Target, cytidine deaminase: MKQQLKEELTLTAIQAAQVAYAPYSRFQVGAALLSKSGVTYQGVNVENASYGLTICAERSAIFSAISDGQRQFELIAVASPGGVAPCGACRQVLHEFAPDIQVLLIDTSGEKQVSELSLGMLLPHAFSGSDKD

Starting binder, a 76-residue minibinder: SKRMKEFFDLLFRILKRQFAAIKVSAERRLRVGVARRGPGKKKEIKKEVKARAKRRRKRAIRQTFEVVLQHFLENQ

Structure prediction before any mutation:
Amino acid sequence: MKQQLKEELTLTAIQAAQVAYAPYSRFQVGAALLSKSGVTYQGVNVENASYGLTICAERSAIFSAISDGQRQFELIAVASPGGVAPCGACRQVLHEFAPDIQVLLIDTSGEKQVSELSLGMLLPHAFSGSDKD
Amino acid sequence: SKRMKEFFDLLFRILKRQFAAIKVSAERRLRVGVARRGPGKKKEIKKEVKARAKRRRKRAIRQTFEVVLQHFLENQ
Repeated sequence: MKQQLKEELTLTAIQAAQVAYAPYSRFQVGAALLSKSGVTYQGVNVENASYGLTICAERSAIFSAISDGQRQFELIAVASPGGVAPCGACRQVLHEFAPDIQVLLIDTSGEKQVSELSLGMLLPHAFSGSDKD
Repeated sequence: SKRMKEFFDLLFRILKRQFAAIKVSAERRLRVGVARRGPGKKKEIKKEVKARAKRRRKRAIRQTFEVVLQHFLENQ
């Protein structure tokens, strides 16, 4: 329930979206990922002419954080036109490190409406590696 | 005024977190760089890391100021 933190990440995600590489869809997405250590990582979508090679903003952010040695995350804000939820691949990648992470969805196409939900609500049948035993 | 205090409080809170990320990255880059290039290169690597961090802080200030300003203008 830290409204100041949500406001901070919301604006950070909106800022990040400004530098997204989306020449094919023109759908710019920015993400702000907060580690439990209090550090914020940014990511943007990076499109490719071959759609299967496109990297979502959420994955860009978490890959950056992992590269810096972070492993535990508390909150991710995702800013896009329409406030679109993460795709299935991004949900699964986020689940690997933070299955209970809170997700802020920010609609940049108007008054910056913000929706909040948990990853568990988005990915009820996530692959968790429970079959490894 | 009250609005100016709110503006700078928000700006500072956002920058603090971004500067923390820059610091973590700088510490890691120095450690990894010395491990890869040897302790005899530590001075050069530290200079490179500091220059990168300085550029990142400058960009963060500019971009964050613009976003926070737009936020306050839209919420009148």

The site spans helical target residues, including E7, E8, L11, Q15, S67 and D68, and strand residues, including L34 and G38 through Q42. The binder faces it with two helices. All structures and changes in binding described here are predictions, not measurements. Each design is compared with the working design, the best so far, which at first is the starting binder.

## Position 21

In the binder's first helix, A21 grazes the target's V39, T40 and D68. What does A to V at position 21 do?

It is predicted to weaken binding, and no reliable bound structure emerges. A branched side chain may not fit so near the target's strand. The mutation is dropped.

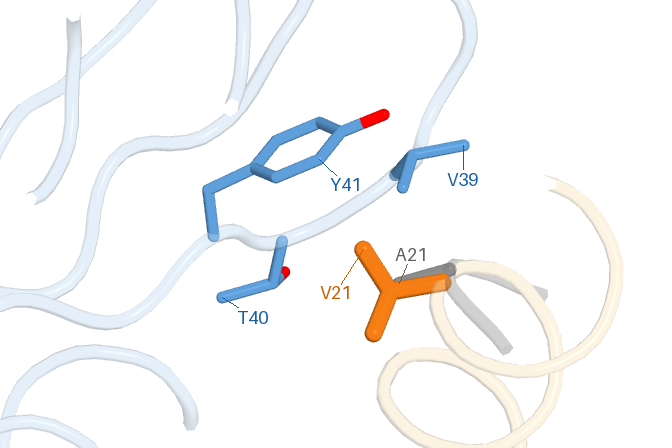
A to V at position 21 near the target's V39, T40 and Y41, with the old side chain gray, the new one orange and target residues blue. Each close-up shows one of several predicted models, with close polar atoms joined by dashes; the text goes by what most predictions agree on, which may be fewer bonds.

## Position 67

The binder's V67, in the second helix, rests against the target's L11 and Q15. How does V to A at position 67 fare?

Predicted binding weakens, and the binder's placement becomes uncertain. Alanine probably leaves a gap in the nonpolar packing, so valine stays.

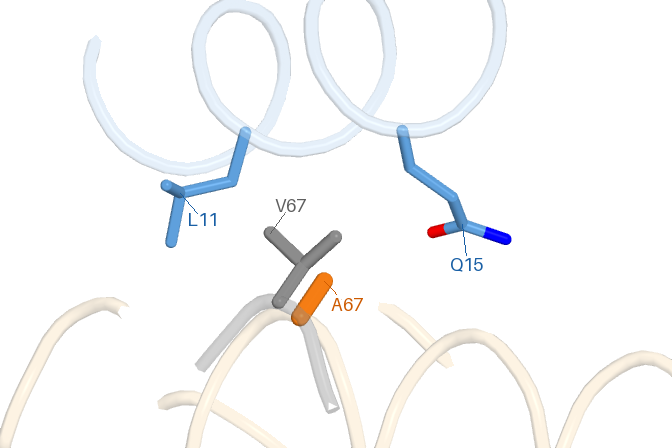
V to A at position 67, with the target's L11 and Q15.

## Positions 24 and 28

Binder V24 leans on target D68, while binder R28 lies against S67 and D68 and hydrogen-bonds to the S67 backbone. What follows from V to A at position 24 with R to Q at position 28?

The pair is predicted to weaken binding and is set aside. No dependable pose appears. Both side chains shorten, and a positive charge disappears beside an acidic residue; either change could be responsible.

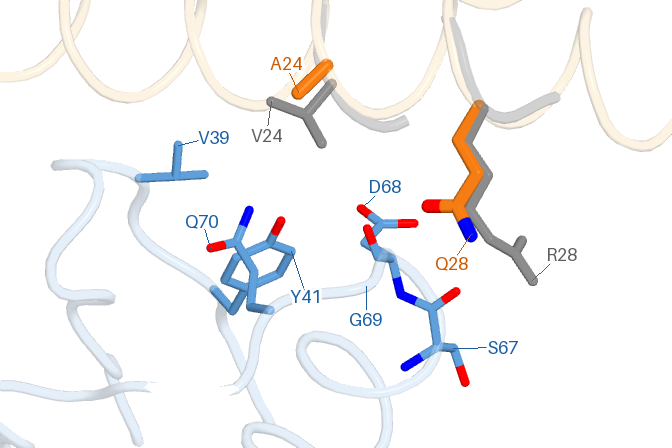
The mutations at 24 and 28 laid onto the working design's pose, near target V39, S67 and D68.

## Position 20

The binder's A20 only brushes the target's V39. Does A to M at position 20 make a difference?

Predicted binding is essentially unchanged. Methionine skims the target's S37, G38 and V39, apparently without finding a pocket to fill. The working design keeps alanine.

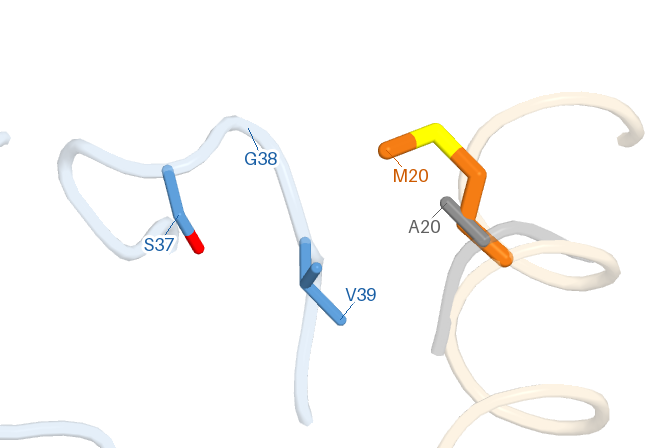
A to M at position 20, with target S37, G38 and V39.

## Positions 17 and 74

Binder R17 forms a salt bridge with target E8, lies against L34 and hydrogen-bonds to the G38 backbone. On the second helix, binder E74 pairs with target K112. What about R to Y at position 17 with E to D at position 74?

This design is predicted to weaken binding, with no trustworthy placement, and is discarded. Tyrosine lacks arginine's charge and aspartate has less reach than glutamate, so either salt bridge may be the loss that matters.

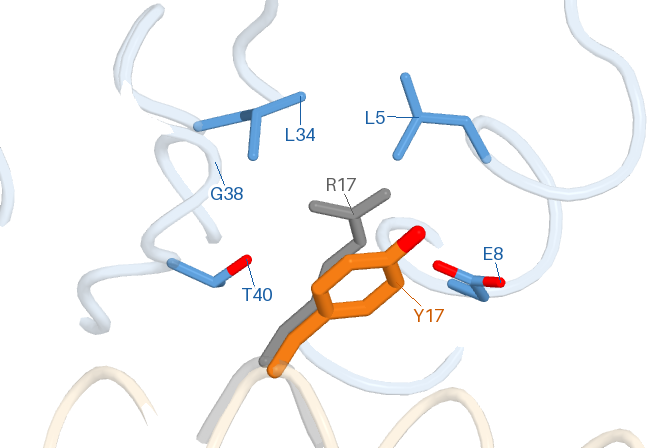
R to Y at position 17 laid onto the working design's pose, near target E8, L34 and G38.

## Position 10

Early in the first helix, binder L10 sits against the target's E7 and L11. What comes of L to V at position 10?

Binding is predicted to weaken, and the complex is left poorly defined. Valine is shorter and less suited to a helix, which may loosen this packing. Leucine remains.

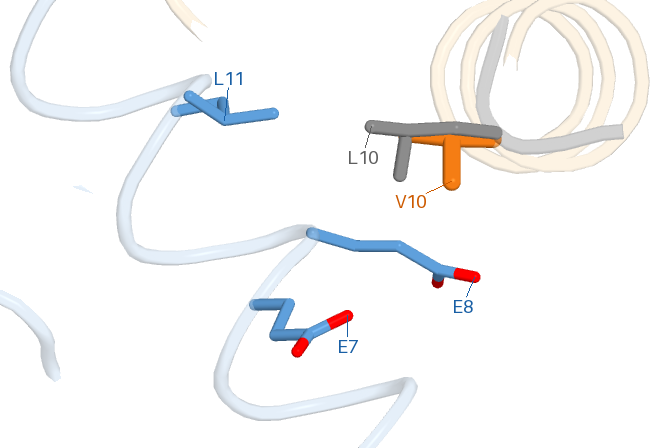
L to V at position 10, with target E7, E8 and L11.

## Positions 21 and 25

Binder A21 lies lightly against target V39, T40 and D68, and binder S25, a turn later, just reaches D68. How do A to N at position 21 and S to L at position 25 work together?

They are predicted to weaken binding, leaving no credible pose, and neither is kept. Both add bulk, so crowding is plausible, though their effects cannot be separated.

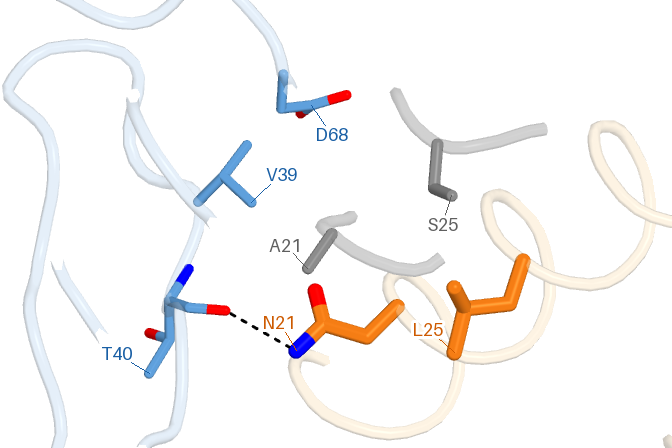
The mutations at 21 and 25, with target V39, T40 and D68.

## Positions 25 and 28

Binder S25 grazes target D68, and binder R28 contacts D68 and S67, bonding to the latter's backbone. What happens with S to R at position 25 and R to K at position 28?

Weaker binding is predicted, without a settled structure, so the working design stands. Extra positive charge near D68 seems insufficient: the new arginine may be too large, or lysine may not reproduce the backbone bond.

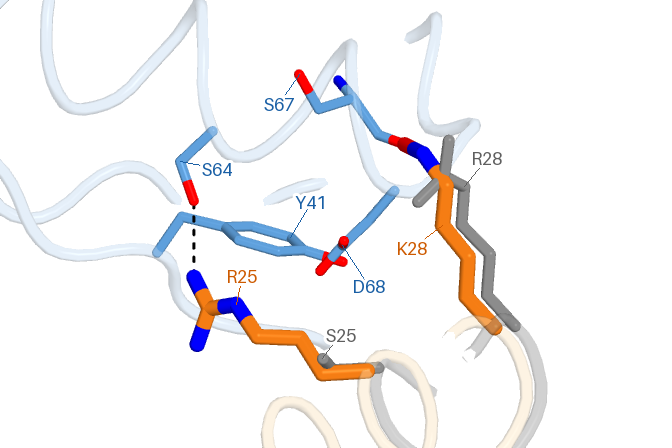
The mutations at 25 and 28, with target Y41, S64, S67 and D68.

## Positions 18 and 68

Binder Q18 makes glancing contact with target T12, Q15 and Q42, as does binder V68 with target L11. Where do Q to Y at position 18 and V to I at position 68 lead?

The combination is predicted to weaken binding and is dropped. With no reliable pose, the cause is unclear, though the rigid tyrosine ring may be hard to accommodate.

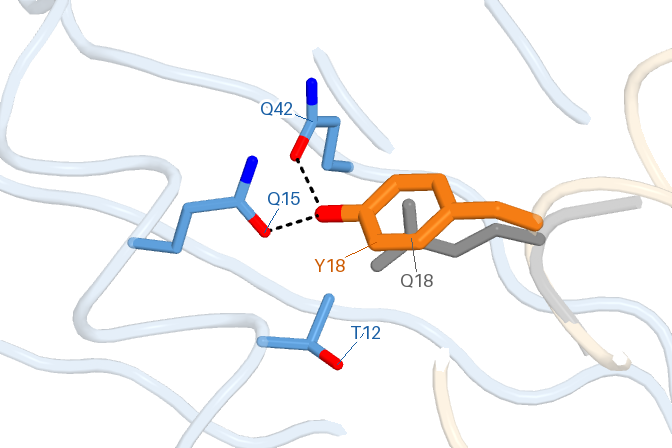
Q to Y at position 18, with target T12, Q15 and Q42.

## Position 21 again

Binder A21 has only slight contact with target V39, T40 and D68. What is the effect of A to W at position 21?

Tryptophan is predicted to weaken binding, and the binder finds no clear placement. Together with the valine result, this suggests that light contact here does not mean spare room. Alanine stays.

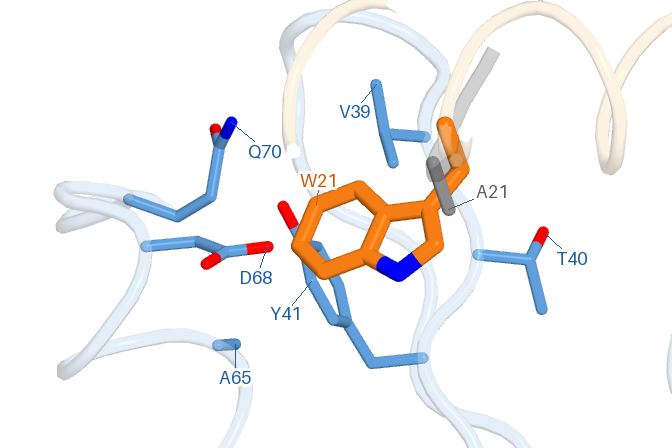
A to W at position 21 laid onto the working design's pose, near target V39, Y41 and D68.

## Positions 17 and 25

Binder R17 engages target E8, L34 and G38, while binder S25 brushes D68. How does the binder respond to R to F at position 17 with S to P at position 25?

Predicted binding weakens, the pose is unresolved, and both mutations are discarded. Phenylalanine cannot make arginine's polar side-chain bonds, and proline tends to disrupt a helix; either might suffice.

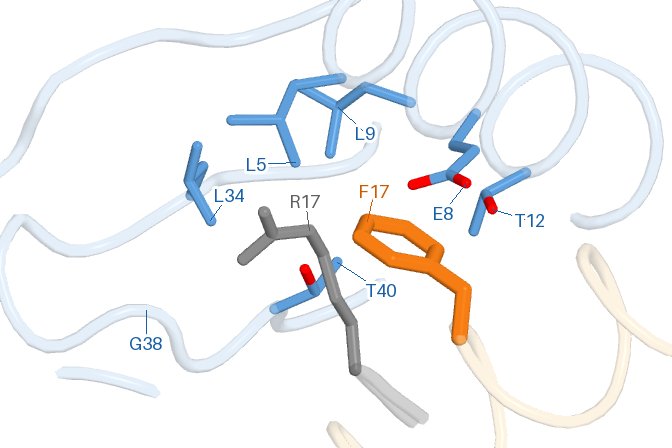
R to F at position 17, with target residues including E8, L34 and G38.

## Position 14

Binder I14 nestles against the target's E8 and L11. What does I to W at position 14 bring?

It is predicted to weaken binding, with no convincing complex. The large ring probably does not fit between the binder and target helices, and isoleucine is retained.

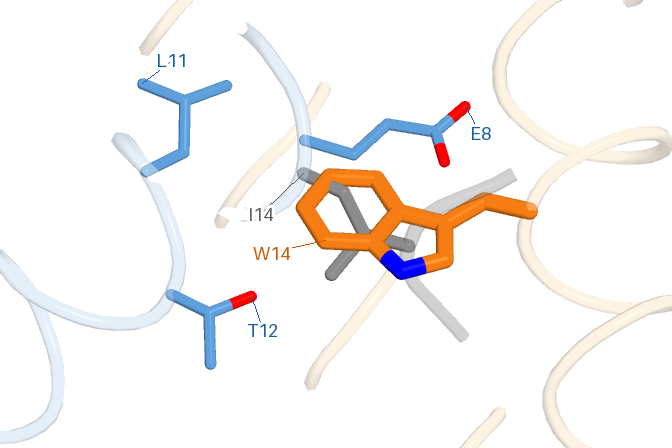
I to W at position 14, with target E8, L11 and T12.

## Positions 11 and 39

Neither the binder's own L11, in the first helix, nor its loop residue P39 has lasting contact with the target. Do L to F at position 11 and P to A at position 39 matter?

Predicted binding stays about level. The new residues also stay clear of the target, which likely explains this, although binder T64 loses its hydrogen bond to target Q15. Neither mutation is carried forward.

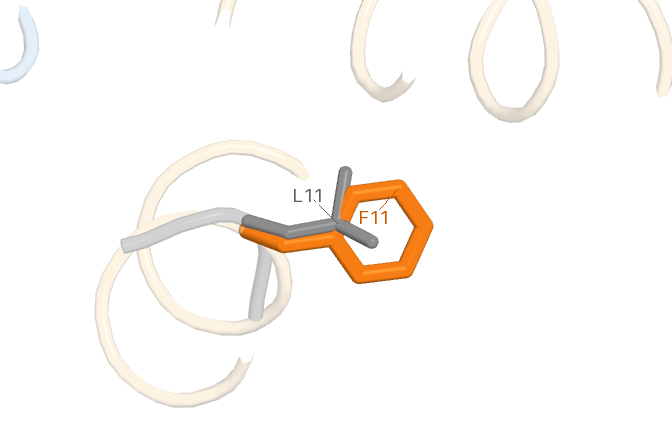
L to F at binder position 11, with no target residue near enough to draw.

## Positions 20 and 24

Binder A20 grazes target V39, and binder V24 rests on D68. What results from A to G at position 20 with V to L at position 24?

The pair is predicted to strengthen binding greatly, and this becomes the working design. Glycine still just brushes V39, but leucine lies against both V39 and D68. Binder R17 gains contact with V39 and a backbone-to-backbone hydrogen bond with T40. Meanwhile, binder R28 stops resting on D68, and binder Q63 loses its hydrogen bond to Q15.

Leucine's reach may supply nonpolar packing while glycine lets the helix settle nearer the strand, but neither mutation is tested alone.

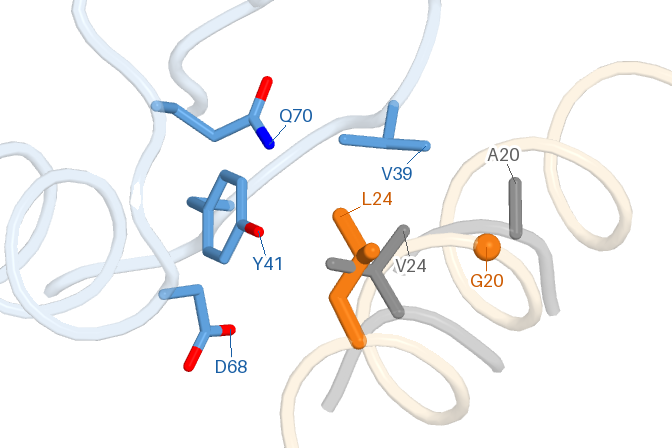
The mutations at 20 and 24, with target V39, Y41, D68 and Q70.

## Positions 17 and 25 again

Binder R17 now contacts target V39 and T40 as well as E8, L34 and G38; binder S25 still skims D68. What do R to L at position 17 and S to N at position 25 do here?

They are predicted to weaken binding sharply, leaving no dependable pose, and are dropped. Every replacement of R17 removes its charge and accompanies weaker predicted binding. That points to the arginine, though a second mutation is always present.

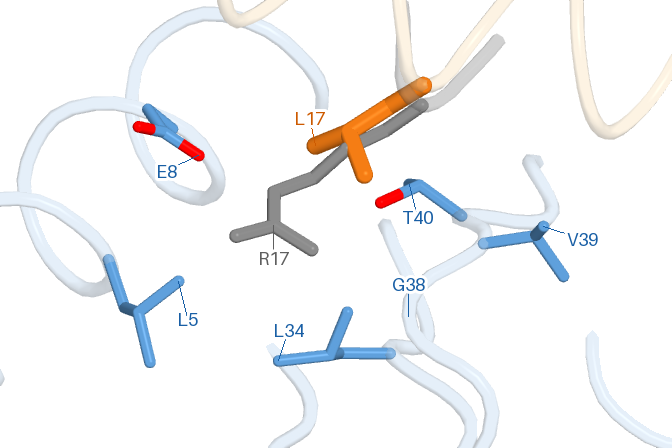
R to L at position 17 laid onto the working design's pose, near target E8, L34, G38, V39 and T40.

## Position 18

In the working design, binder Q18 hydrogen-bonds to target Q42. How does Q to L at position 18 turn out?

It is predicted to strengthen binding, and the mutation is kept. Leucine settles against T40 and Q42. Elsewhere, binder S25 gains a backbone hydrogen bond with D68 and binder Q63 regains its bond to Q15, while binder R13 loses contact with Q4. Packing on the strand seems worth more than the exposed hydrogen bond it replaces, and leucine may fit where the bulkier tyrosine might not.

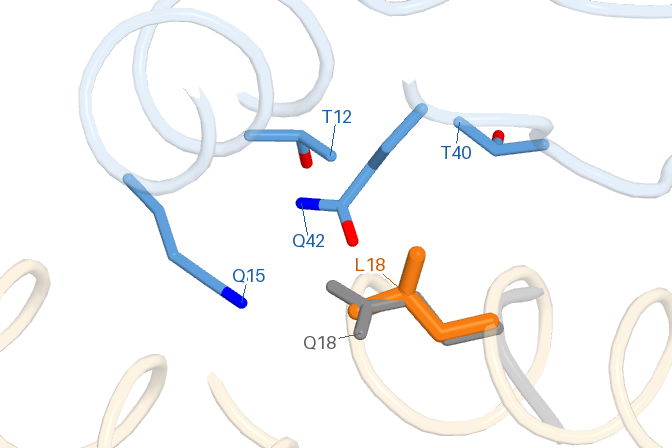
Q to L at position 18, with target T12, Q15, T40 and Q42.

## What the target wants

The best design overall carries Q to L at position 18, A to G at position 20 and V to L at position 24. It has a confidently modelled interface and is predicted to bind far more strongly than the starting binder.

Final binder: SKRMKEFFDLLFRILKRLFGAIKLSAERRLRVGVARRGPGKKKEIKKEVKARAKRRRKRAIRQTFEVVLQHFLENQ

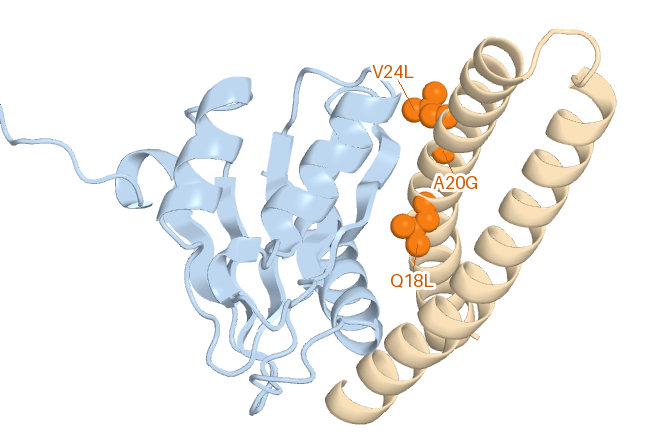
The final complex, with the target pale blue, the binder pale orange and the changed side chains as orange spheres.

The predictions favor medium-sized nonpolar side chains at binder positions 10, 14 and 67, around the target's L11. Along the target's strand, they favor leucine at 18 against T40 and Q42, and leucine at 24 against V39 and D68, accompanied by glycine at 20. Between them, small A21 fits against target V39 and Y41.

Charged and polar residues complete the modelled interface. Binder R13 and R17 pair with target E8, R28 with D68, and E74 with K112, while R17 also bonds to the strand's backbone. Binder Q63 and T64 hydrogen-bond to target Q15, and H71 to E7.

The predictions argue against enlarging binder position 21, placing tryptophan at 14, or shortening 10 or 67. Less directly, since those mutations come in pairs, they discourage replacing R17, S25 or R28.